Researcher: A binder here must cover exposed aromatic and aliphatic side chains while accommodating the acidic groups around them. The target is a DUF5753 domain-containing protein from Actinomycetes, and the binder is a nanobody, each numbered sequentially along its chain.

Target: MRSEPSRWAQQRPFLLDLCRAWKADLETRGLARSVVVELYPESVRAPTTPWDWWLSFDLDGTEFDALVVPDHSVAVFEDSTGVFDDHVKLGDVPAYLERRMKESRSAPA

Starting nanobody: EVQLVESGGGVVQPGGSLRLSCAASGFTSNVNIDYWYRQAAGIERELIAAIMPSGRAFYVDSVKGRFTISRDNSENTMYLQMNSLRAEDTGLYYCARIDLRLFRELRETGNFPSWGQGTLVTVSS

A model of the two together, with the target as the first chain:
């Protein structure tokens, strides 16, 4: 008889599906030639370190990191600018990233 | 490197209150997510509260309305105010912090902070 996976481990299949859906959506938007969406930690977490699941986005070298918070909103951090938004709706993440990418490209020199 | 030290635990009767503190040392930025976890005997640590850089707070249902997480960035300290304490609140309480400006470095190097010693809360008559 198998033991039940932890609640933390049970979230992983959902989060992996989310990564695939977000990657596909971002690819249709034509924002970048390379779209990488990854879930961390990739493997077994160390039991002595506190962390949660997080996501990493790389759109032609522009990096974002995100956490899905308990109310299923998403906290997103844009690495190069320090822009942070912790109220992004789960379904709005690709549109949010598109806006950030377009604002970056349209900023006055 | 950030170190976190929990304090403020003790023995209290049901219905009582305690205020836990979590002191951070070392350099930190203003873009932190701070957490409180607890661990009762024989179970895994569970997240009970979190506070975002914006100040928005989250609580699990079992503590909502009774516990309040807060942060004082000028003193590099966060708090957990615990009211209306119950026997099931007994356990070790731990804080944690993620600095979002350092998040990529942490993920690439794997140098996440370790759990502290925790602070013991015992609710008994």
């Amino acid at each position: 008889m198998r033991s039940e996976p932890s609640r933390w481990a049970q979230q992983r299949p959902f989060l992996l599906d989310l990564c695939r859906a977000w990657k596909a959506d971002l690819e249709t938007r034509g924002l970048a030639r390379s779209v990488v969406v990854e879930l961390y930690p990739e493997s077994v977490r160390a039991p002595t370190t506190p962390w949660d699941w997080w996501l990493s986005f790389d759109l032609d070298g522009t990096e974002f990191d995100a956490l899905v918070v308990p109310d299923h909103s998403v906290a997103v951090f844009e690495d190069s600018t320090g822009v942070f938004d912790d109220h992004v709706k789960l379904g709005d993440v690709p549109a949010y990233l598109e806006r950030r990418m377009k604002e970056s490209r349209s900023a006055p020199a | 490197e950030v170190q976190l030290v929990e304090s403020g635990g003790g023995v209290v009767q049901p219905g009582g209150s305690l205020r836990l503190s979590c002191a951070a040392s070392g350099f930190t930025s203003n873009v932190n997510i701070d957490y409180w976890y607890r661990q009762a005997a024989g179970i895994e640590r569970e997240l009970i509260a979190a506070i975002m850089p914006s100040g928005r707070a989250f609580y699990v249902d079992s503590v909502k309305g009774r516990f309040t997480i807060s942060r004082d960035n000028s003193e590099n300290t966060m708090y957990l105010q615990m009211n209306s304490l119950r026997a099931e609140d007994t356990g070790l309480y731990y804080c944690a912090r993620i600095d979002l400006r350092l998040f990529r470095e942490l993920r690439e190097t794997g140098n996440f902070p370790s759990w502290g010693q925790g602070t013991l809360v015992t609710v008994s008559s």

Modeller: All structures and binding outcomes here are computed rather than measured.

Researcher: In the binder's CDR2, Met52 rests on target Val69 and Asp86, Ser54 hydrogen-bonds to that aspartate, and Arg56 engages target Asp71, Ser73, Asp86 and His87. Is p.Met52Phe+p.Ser54Gly+p.Arg56Ser predicted to bind more strongly than the start?

Modeller: No, far more weakly. No reliable pose emerges, so lost polar bonds are only a possible cause. The start remains the template, our best design so far.

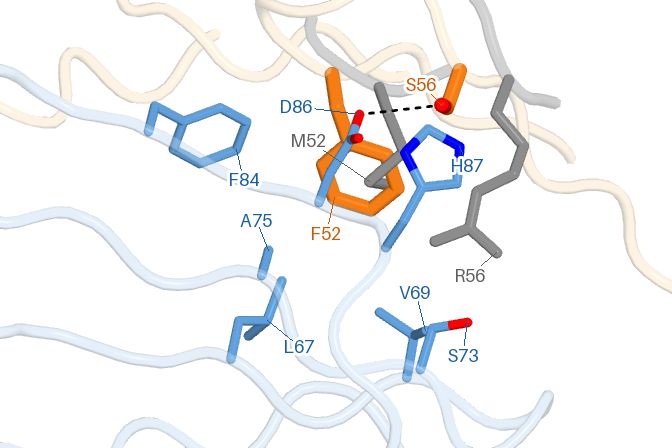
Binder p.Met52Phe+p.Arg56Ser near target Val69 and Asp86, with old side chains gray, new ones orange and target residues blue. Throughout, dashed lines are the polar contacts of just the one model drawn; the text follows the consensus of the predictions, so the two can differ.

Researcher: CDR3's Glu108 has no steady target contact. Would p.Glu108Arg make predicted binding worse or better?

Modeller: Better, and this becomes the template. Arg108 has no steady contact either, but binder Ile33 now meets target Trp54, and binder Arg104 hydrogen-bonds to the target backbone at Phe57 and Phe64. The charge reversal plausibly suits this acidic site.

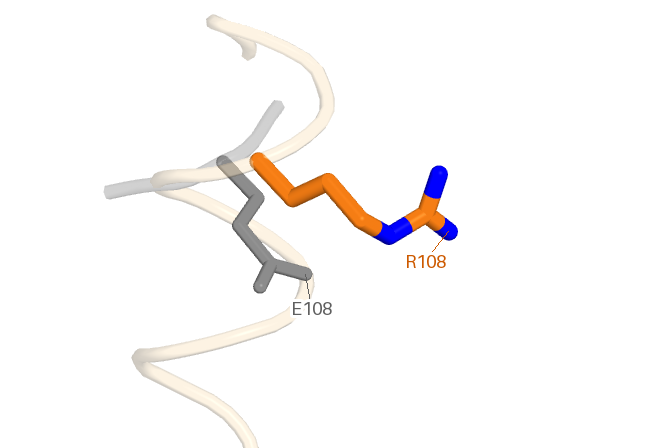
Binder p.Glu108Arg, with no target residue close enough to draw.

Researcher: Binder Ser54 hydrogen-bonds to target Asp86. Where does p.Ser54Lys stand in predicted binding?

Modeller: Level with the template, which stays. Lys54 lies against target Phe84 and bonds to its backbone, apparently an even trade.

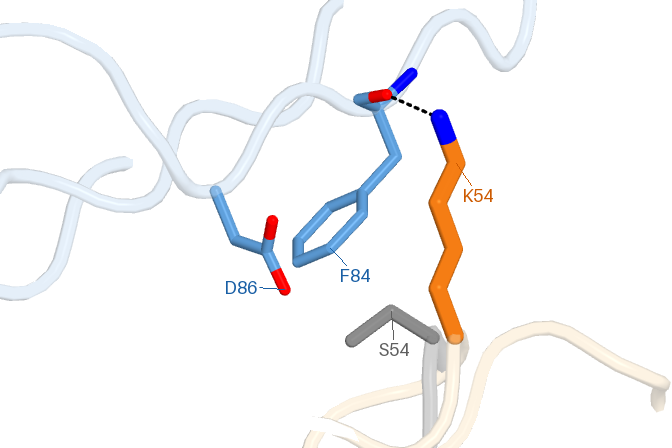
Binder p.Ser54Lys near target Phe84 and Asp86.

Researcher: CDR1's Val31 touches target Phe77, while CDR2's Ala50 lacks a steady partner. CDR3's Arg104 adds salt bridges with target Glu63 and Asp65 to its backbone bonds. Is modelled binding diminished in p.Val31Met+p.Ala50Thr+p.Arg104Lys?

Modeller: No, it is about the same, and the template stays. Met31 touches target Phe77 and Phe84, Thr50 finds no partner, and Lys104 pairs with target Glu63 and Asp79. Keeping the positive charge may suffice.

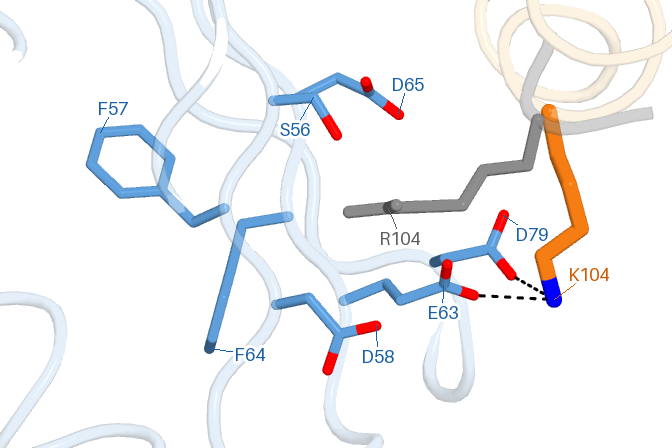
Binder p.Arg104Lys near target Glu63, Asp65 and Asp79.

Researcher: Binder Val31 touches target Phe77, CDR2's Phe58 covers target Val69 and Pro70, and CDR3's Pro113 lacks steady contact. Is p.Val31Ile+p.Phe58Leu+p.Pro113Trp a stronger binder in the predictions?

Modeller: No, weaker, so it is dropped. Leu58 meets target Trp51 and Val69, while Ile31 and Trp113 only graze target Gly82 and Asp52, respectively. Lost packing at either 31 or 58 could contribute.

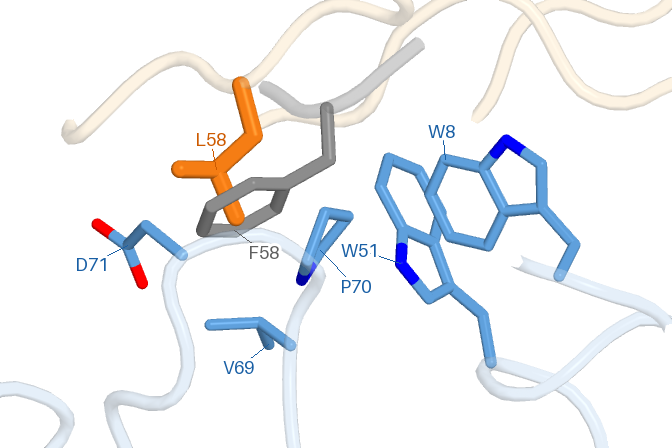
Binder p.Phe58Leu near target Trp51, Val69 and Pro70.

Researcher: Would p.Phe58Tyr, adding a hydroxyl to the ring over target Val69 and Pro70, make expected binding worse or better?

Modeller: Neither, so the template stays. Tyr58 keeps both contacts, suggesting that the ring does the work.

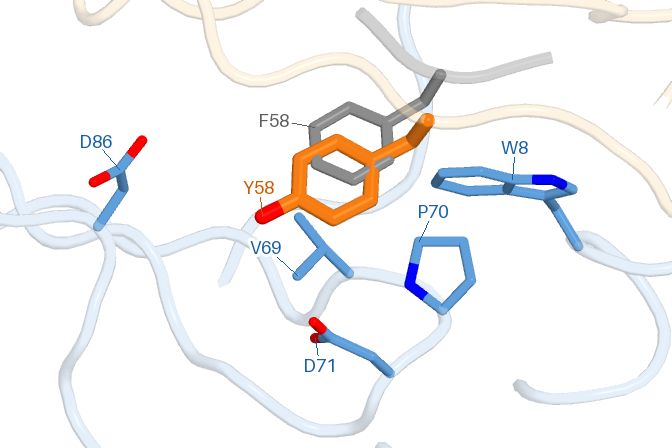
Binder p.Phe58Tyr near target Val69 and Pro70.

Researcher: Here binder Arg56 salt-bridges target Asp71 and Asp86, CDR2's Tyr59 has no steady partner, and CDR3's Phe112 touches target Tyr40 and Trp51. Where do predictions place p.Arg56Leu+p.Tyr59Leu+p.Phe112Val?

Modeller: Far behind the template. Leu56 touches only target Val69, and neither Leu59 nor Val112 holds a contact. Losing both salt bridges and aromatic packing probably outweighs contacts gained elsewhere.

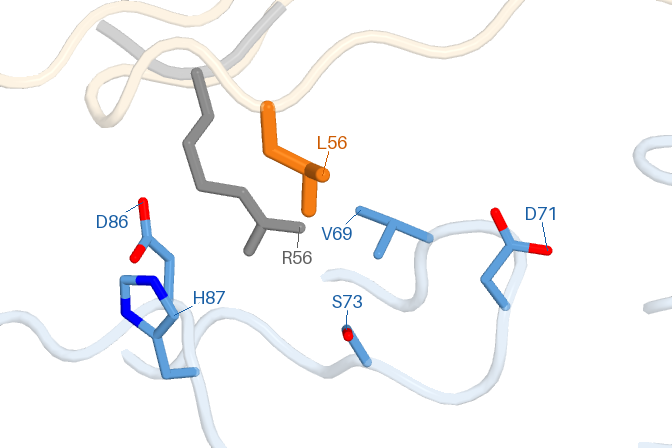
Binder p.Arg56Leu near target Val69, Asp71 and Asp86.

Researcher: Binder Met52 now touches target Phe84, while CDR1's Asn30 and CDR3's Leu106 lack steady contacts. Does p.Asn30Met+p.Met52Phe+p.Leu106Gln diminish predicted binding?

Modeller: No, it enhances it, and all three enter the template. Phe52 spreads across target Leu67, Val69, Ala75, Phe84 and Asp86, while Met30 and Gln106 remain unengaged. The ring plausibly fills this largely hydrophobic patch, though no mutant isolates it, and it fares badly alongside Gly54 and Ser56 in the binder.

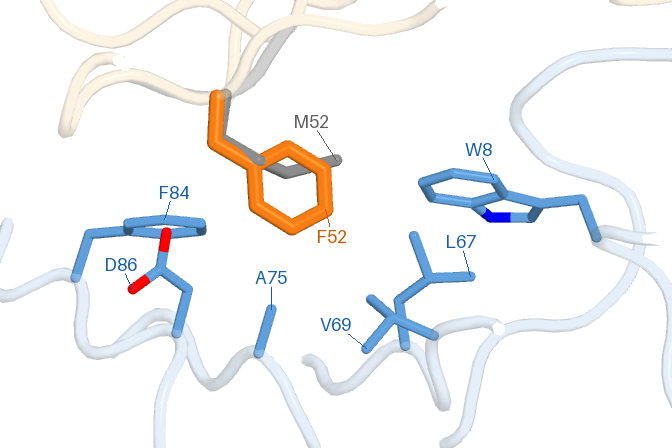
Binder p.Met52Phe near target Leu67, Val69, Ala75 and Phe84.

Researcher: Binder Arg56 pairs with target Asp71. In CDR3, Arg101 skims the target around Asp79, and Phe103 lies on target Trp54 and Asp65. Is p.Arg56Asn+p.Arg101Ser+p.Phe103Leu predicted to be stronger?

Modeller: No, much weaker. Asn56 bonds to target His87, Ser101 touches target Phe77, and Leu103 adds target Trp51. The pose shifts, and binder Phe52 loses target Leu67 and Phe84. Removing positive charges near an acidic surface may contribute.

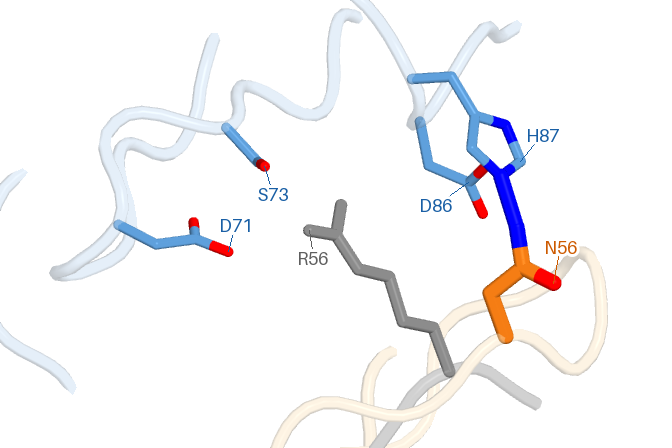
Binder p.Arg56Asn near target Asp71 and His87.

Researcher: CDR3's Leu100 sits among target Trp54, Phe77 and Phe84. Would p.Leu100Phe make modelled binding worse or better?

Modeller: Worse, so leucine stays. Phe100 adds target Asp65 and Leu67, but the pose moves and binder Ile33 and Phe52 lose contacts. The larger ring seems to gain packing at their expense.

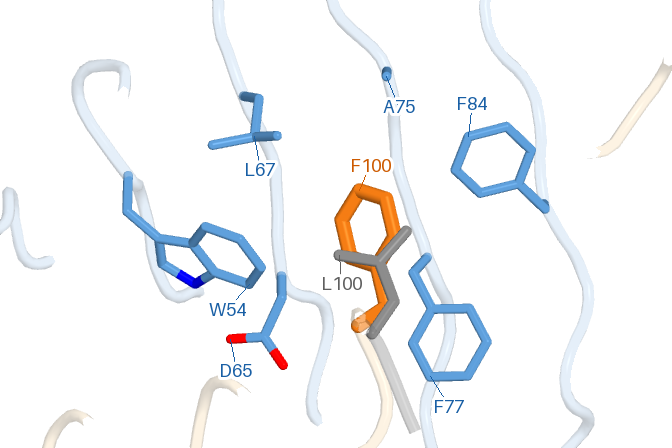
Binder p.Leu100Phe near target Trp54, Leu67, Phe77 and Phe84.

Researcher: CDR2's Pro53 rests on target Phe84. Where does p.Pro53Glu stand in the predictions?

Modeller: Behind the template. Glu53 holds no contact, although binder Val31 picks up target Phe84. A carboxylate is probably a poor replacement against that aromatic face.

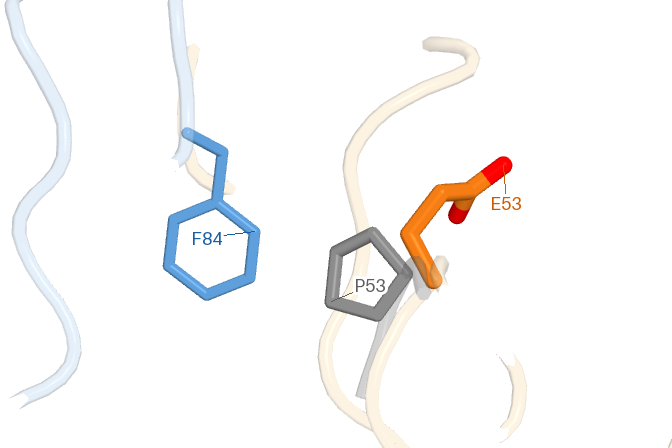
Binder p.Pro53Glu near target Phe84.

Researcher: Binder Phe58 still covers target Val69 and Pro70. Is computed binding diminished in p.Phe58Lys?

Modeller: Yes, greatly. Lys58 salt-bridges target Asp71, while binder Arg56 loses that same bridge. The mutant apparently gives up hydrophobic packing merely to reassign an ion pair.

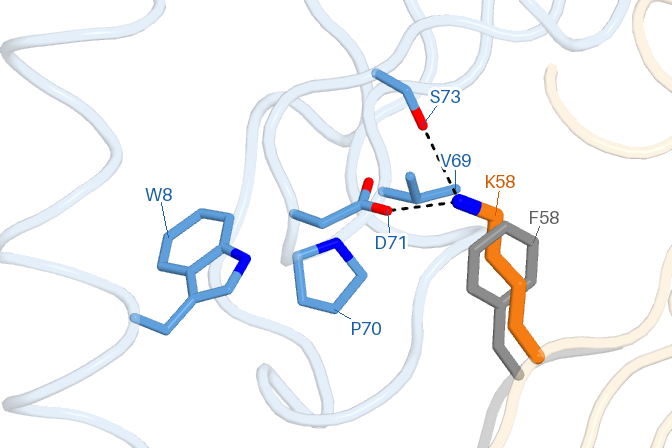
Binder p.Phe58Lys near target Val69, Pro70 and Asp71.

Researcher: In this template, binder Phe112 has no steady contact. Is p.Phe112Leu expected to bind more strongly?

Modeller: No, equivalently, so phenylalanine stays. Leu112 reaches target Tyr40 without evident benefit.

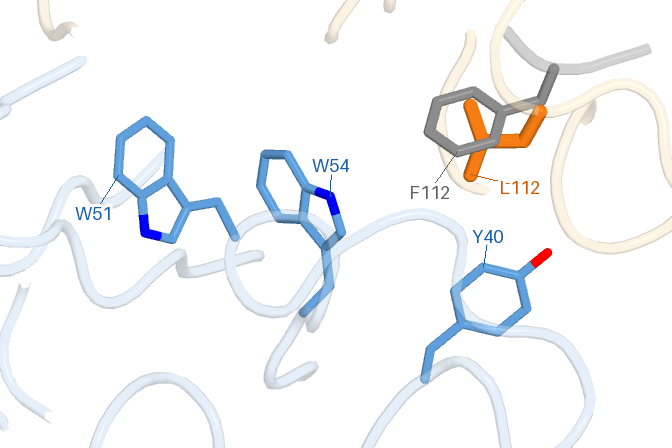
Binder p.Phe112Leu near target Tyr40, Trp51 and Trp54.

Researcher: Binder Ala50 also lacks a steady partner. Would p.Ala50Tyr make predicted binding worse or better?

Modeller: Better, and it joins the template. Tyr50 reaches target Leu67 and Val69, probably filling space that alanine leaves empty. Binder Ala96 and Phe103 gain packing on target Pro50 and Trp51, respectively, and binder Arg107 salt-bridges target Asp65.

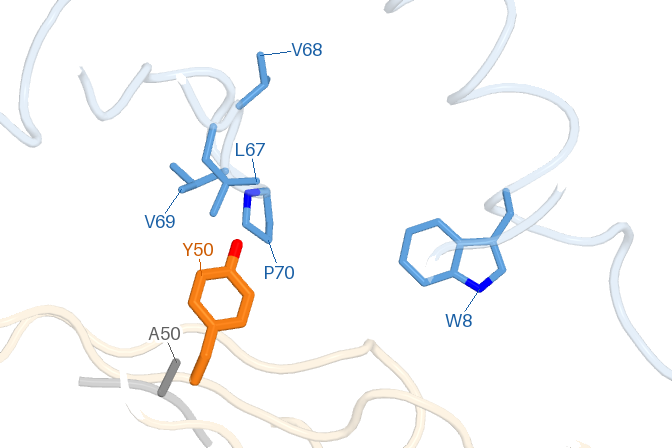
Binder p.Ala50Tyr near target Leu67 and Val69.

Researcher: CDR1's Tyr35 touches target Pro50, binder Arg104 pairs with target Glu63 and Asp65, and binder Gln106 brushes target Trp51. Where do predictions place p.Tyr35Ile+p.Arg104Trp+p.Gln106Ile?

Modeller: Far behind the template. In a shifted pose, Ile35 keeps target Pro50 and Ile106 meets target Trp54, but Trp104 holds nothing steadily. Losing the arginine's salt bridges and backbone bonds is a likely cause, though not an isolated one.

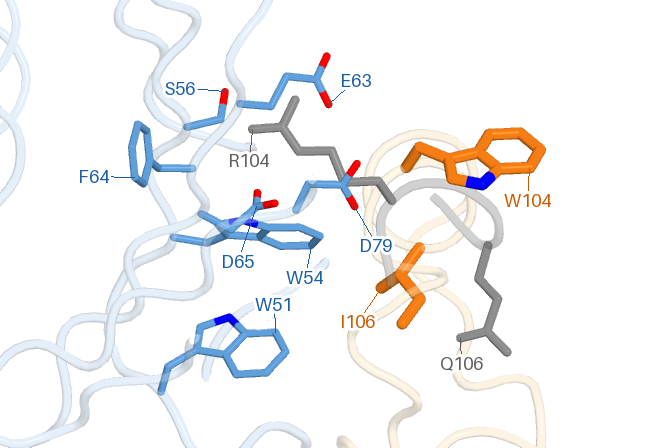
Binder p.Arg104Trp+p.Gln106Ile near target Trp54, Glu63 and Asp65.

Researcher: With Tyr50 present, binder Leu100 still touches target Trp54, Phe77 and Phe84. Does p.Leu100Phe diminish predicted binding in this setting?

Modeller: Yes, greatly. Phe100 keeps the two phenylalanines, but both it and binder Ile33 lose target Trp54, and binder Arg107 loses its salt bridge. Again the ring seems to fit poorly.

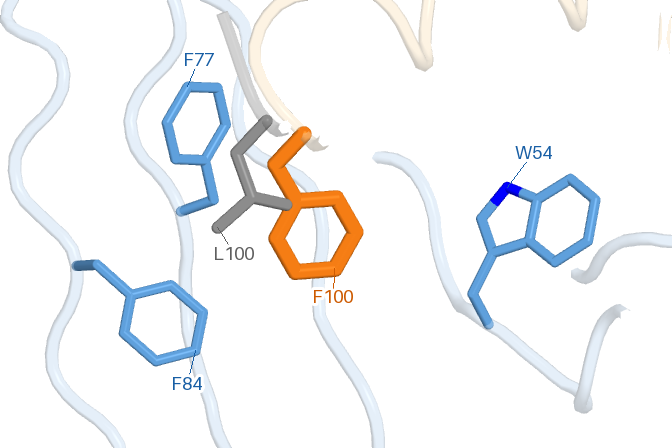
Binder p.Leu100Phe near target Trp54, Phe77 and Phe84.

Researcher: Binder Arg56 bridges to target Asp71, while binder Leu100 and Phe103 share target Trp54. Is p.Arg56Asn+p.Leu100Ala+p.Phe103Leu modelled as stronger than the template?

Modeller: No, far weaker. Asn56 bonds to target Asp86 and His87, Ala100 retains target Phe77 and Phe84, and Leu103 moves to target Leu67 as the pose shifts. The missing salt bridge and reduced packing may both matter.

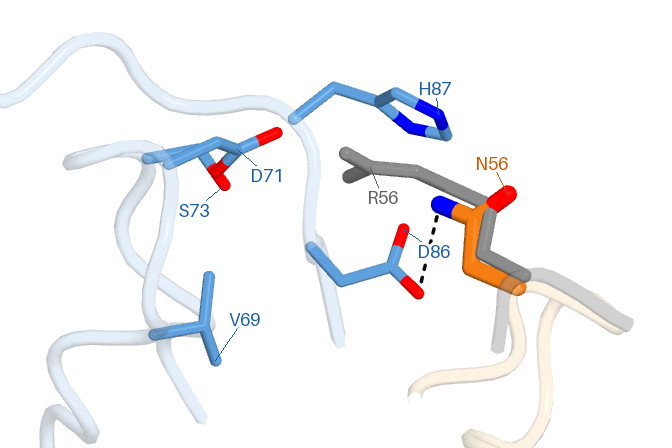
Binder p.Arg56Asn near target Asp71, Asp86 and His87.

Researcher: Binder Tyr50 lies against target Leu67 and Val69. Would p.Tyr50Glu make expected binding worse or better?

Modeller: Worse, so tyrosine stays. The pose shifts, and Glu50 hydrogen-bonds to target Trp51 but sits near target Asp52. Lost packing and charge repulsion probably combine.

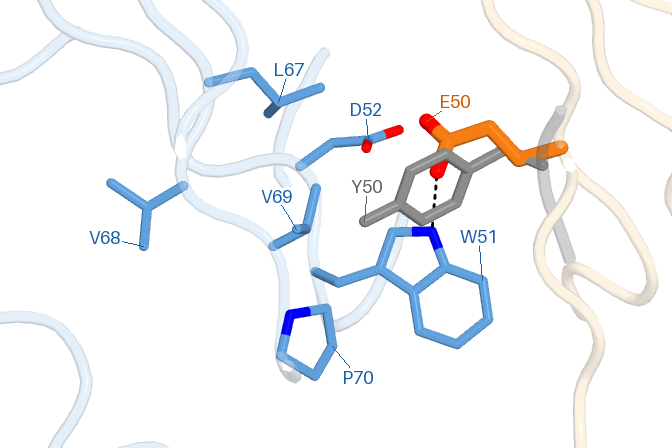
Binder p.Tyr50Glu near target Trp51, Asp52, Leu67 and Val69.

Researcher: Which design is best overall?

Modeller: The one carrying p.Asn30Met+p.Ala50Tyr+p.Met52Phe+p.Leu106Gln+p.Glu108Arg. It is predicted to bind far better than the start, with a confidently modelled interface.

Final nanobody: EVQLVESGGGVVQPGGSLRLSCAASGFTSMVNIDYWYRQAAGIERELIAYIFPSGRAFYVDSVKGRFTISRDNSENTMYLQMNSLRAEDTGLYYCARIDLRLFREQRRTGNFPSWGQGTLVTVSS

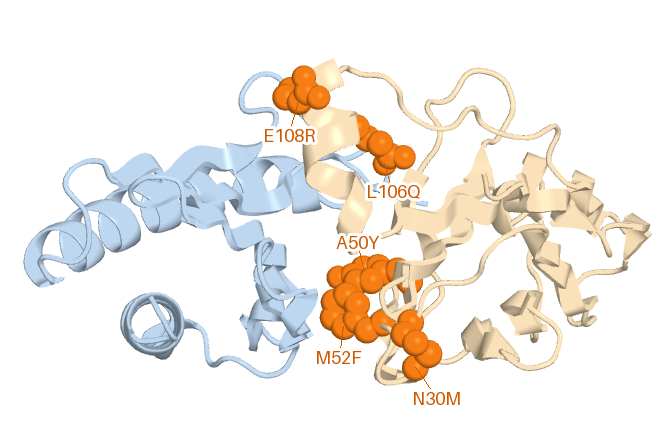
The final complex, with the target pale blue, the binder pale orange and side chains differing from the start as orange spheres.

Researcher: What does this target want from a binder?

Modeller: The predictions favor aromatic side chains at binder positions 50, 52 and 58, covering the target patch of Leu67, Val69, Pro70 and Phe84. Phenylalanine and tyrosine both serve at 58, while support for Phe52 comes only from a combined mutant. They also favor binder Pro53 against target Phe84, and binder Leu100 among the target's aromatic rings. Binder Tyr35, Tyr37, Ile98, Phe103 and Trp115 extend the modelled packing around target Pro50 and Trp51.

Around that core, they favor positive charge: binder Arg56 facing target Asp71, arginine or lysine at 104 facing target Glu63, and arginine over glutamate at 108. The evidence at 56 and 104 also comes from combined substitutions. They disfavor glutamate at binder positions 50 or 53, lysine at 58 and phenylalanine at 100, where a new contact can come at the cost of existing ones.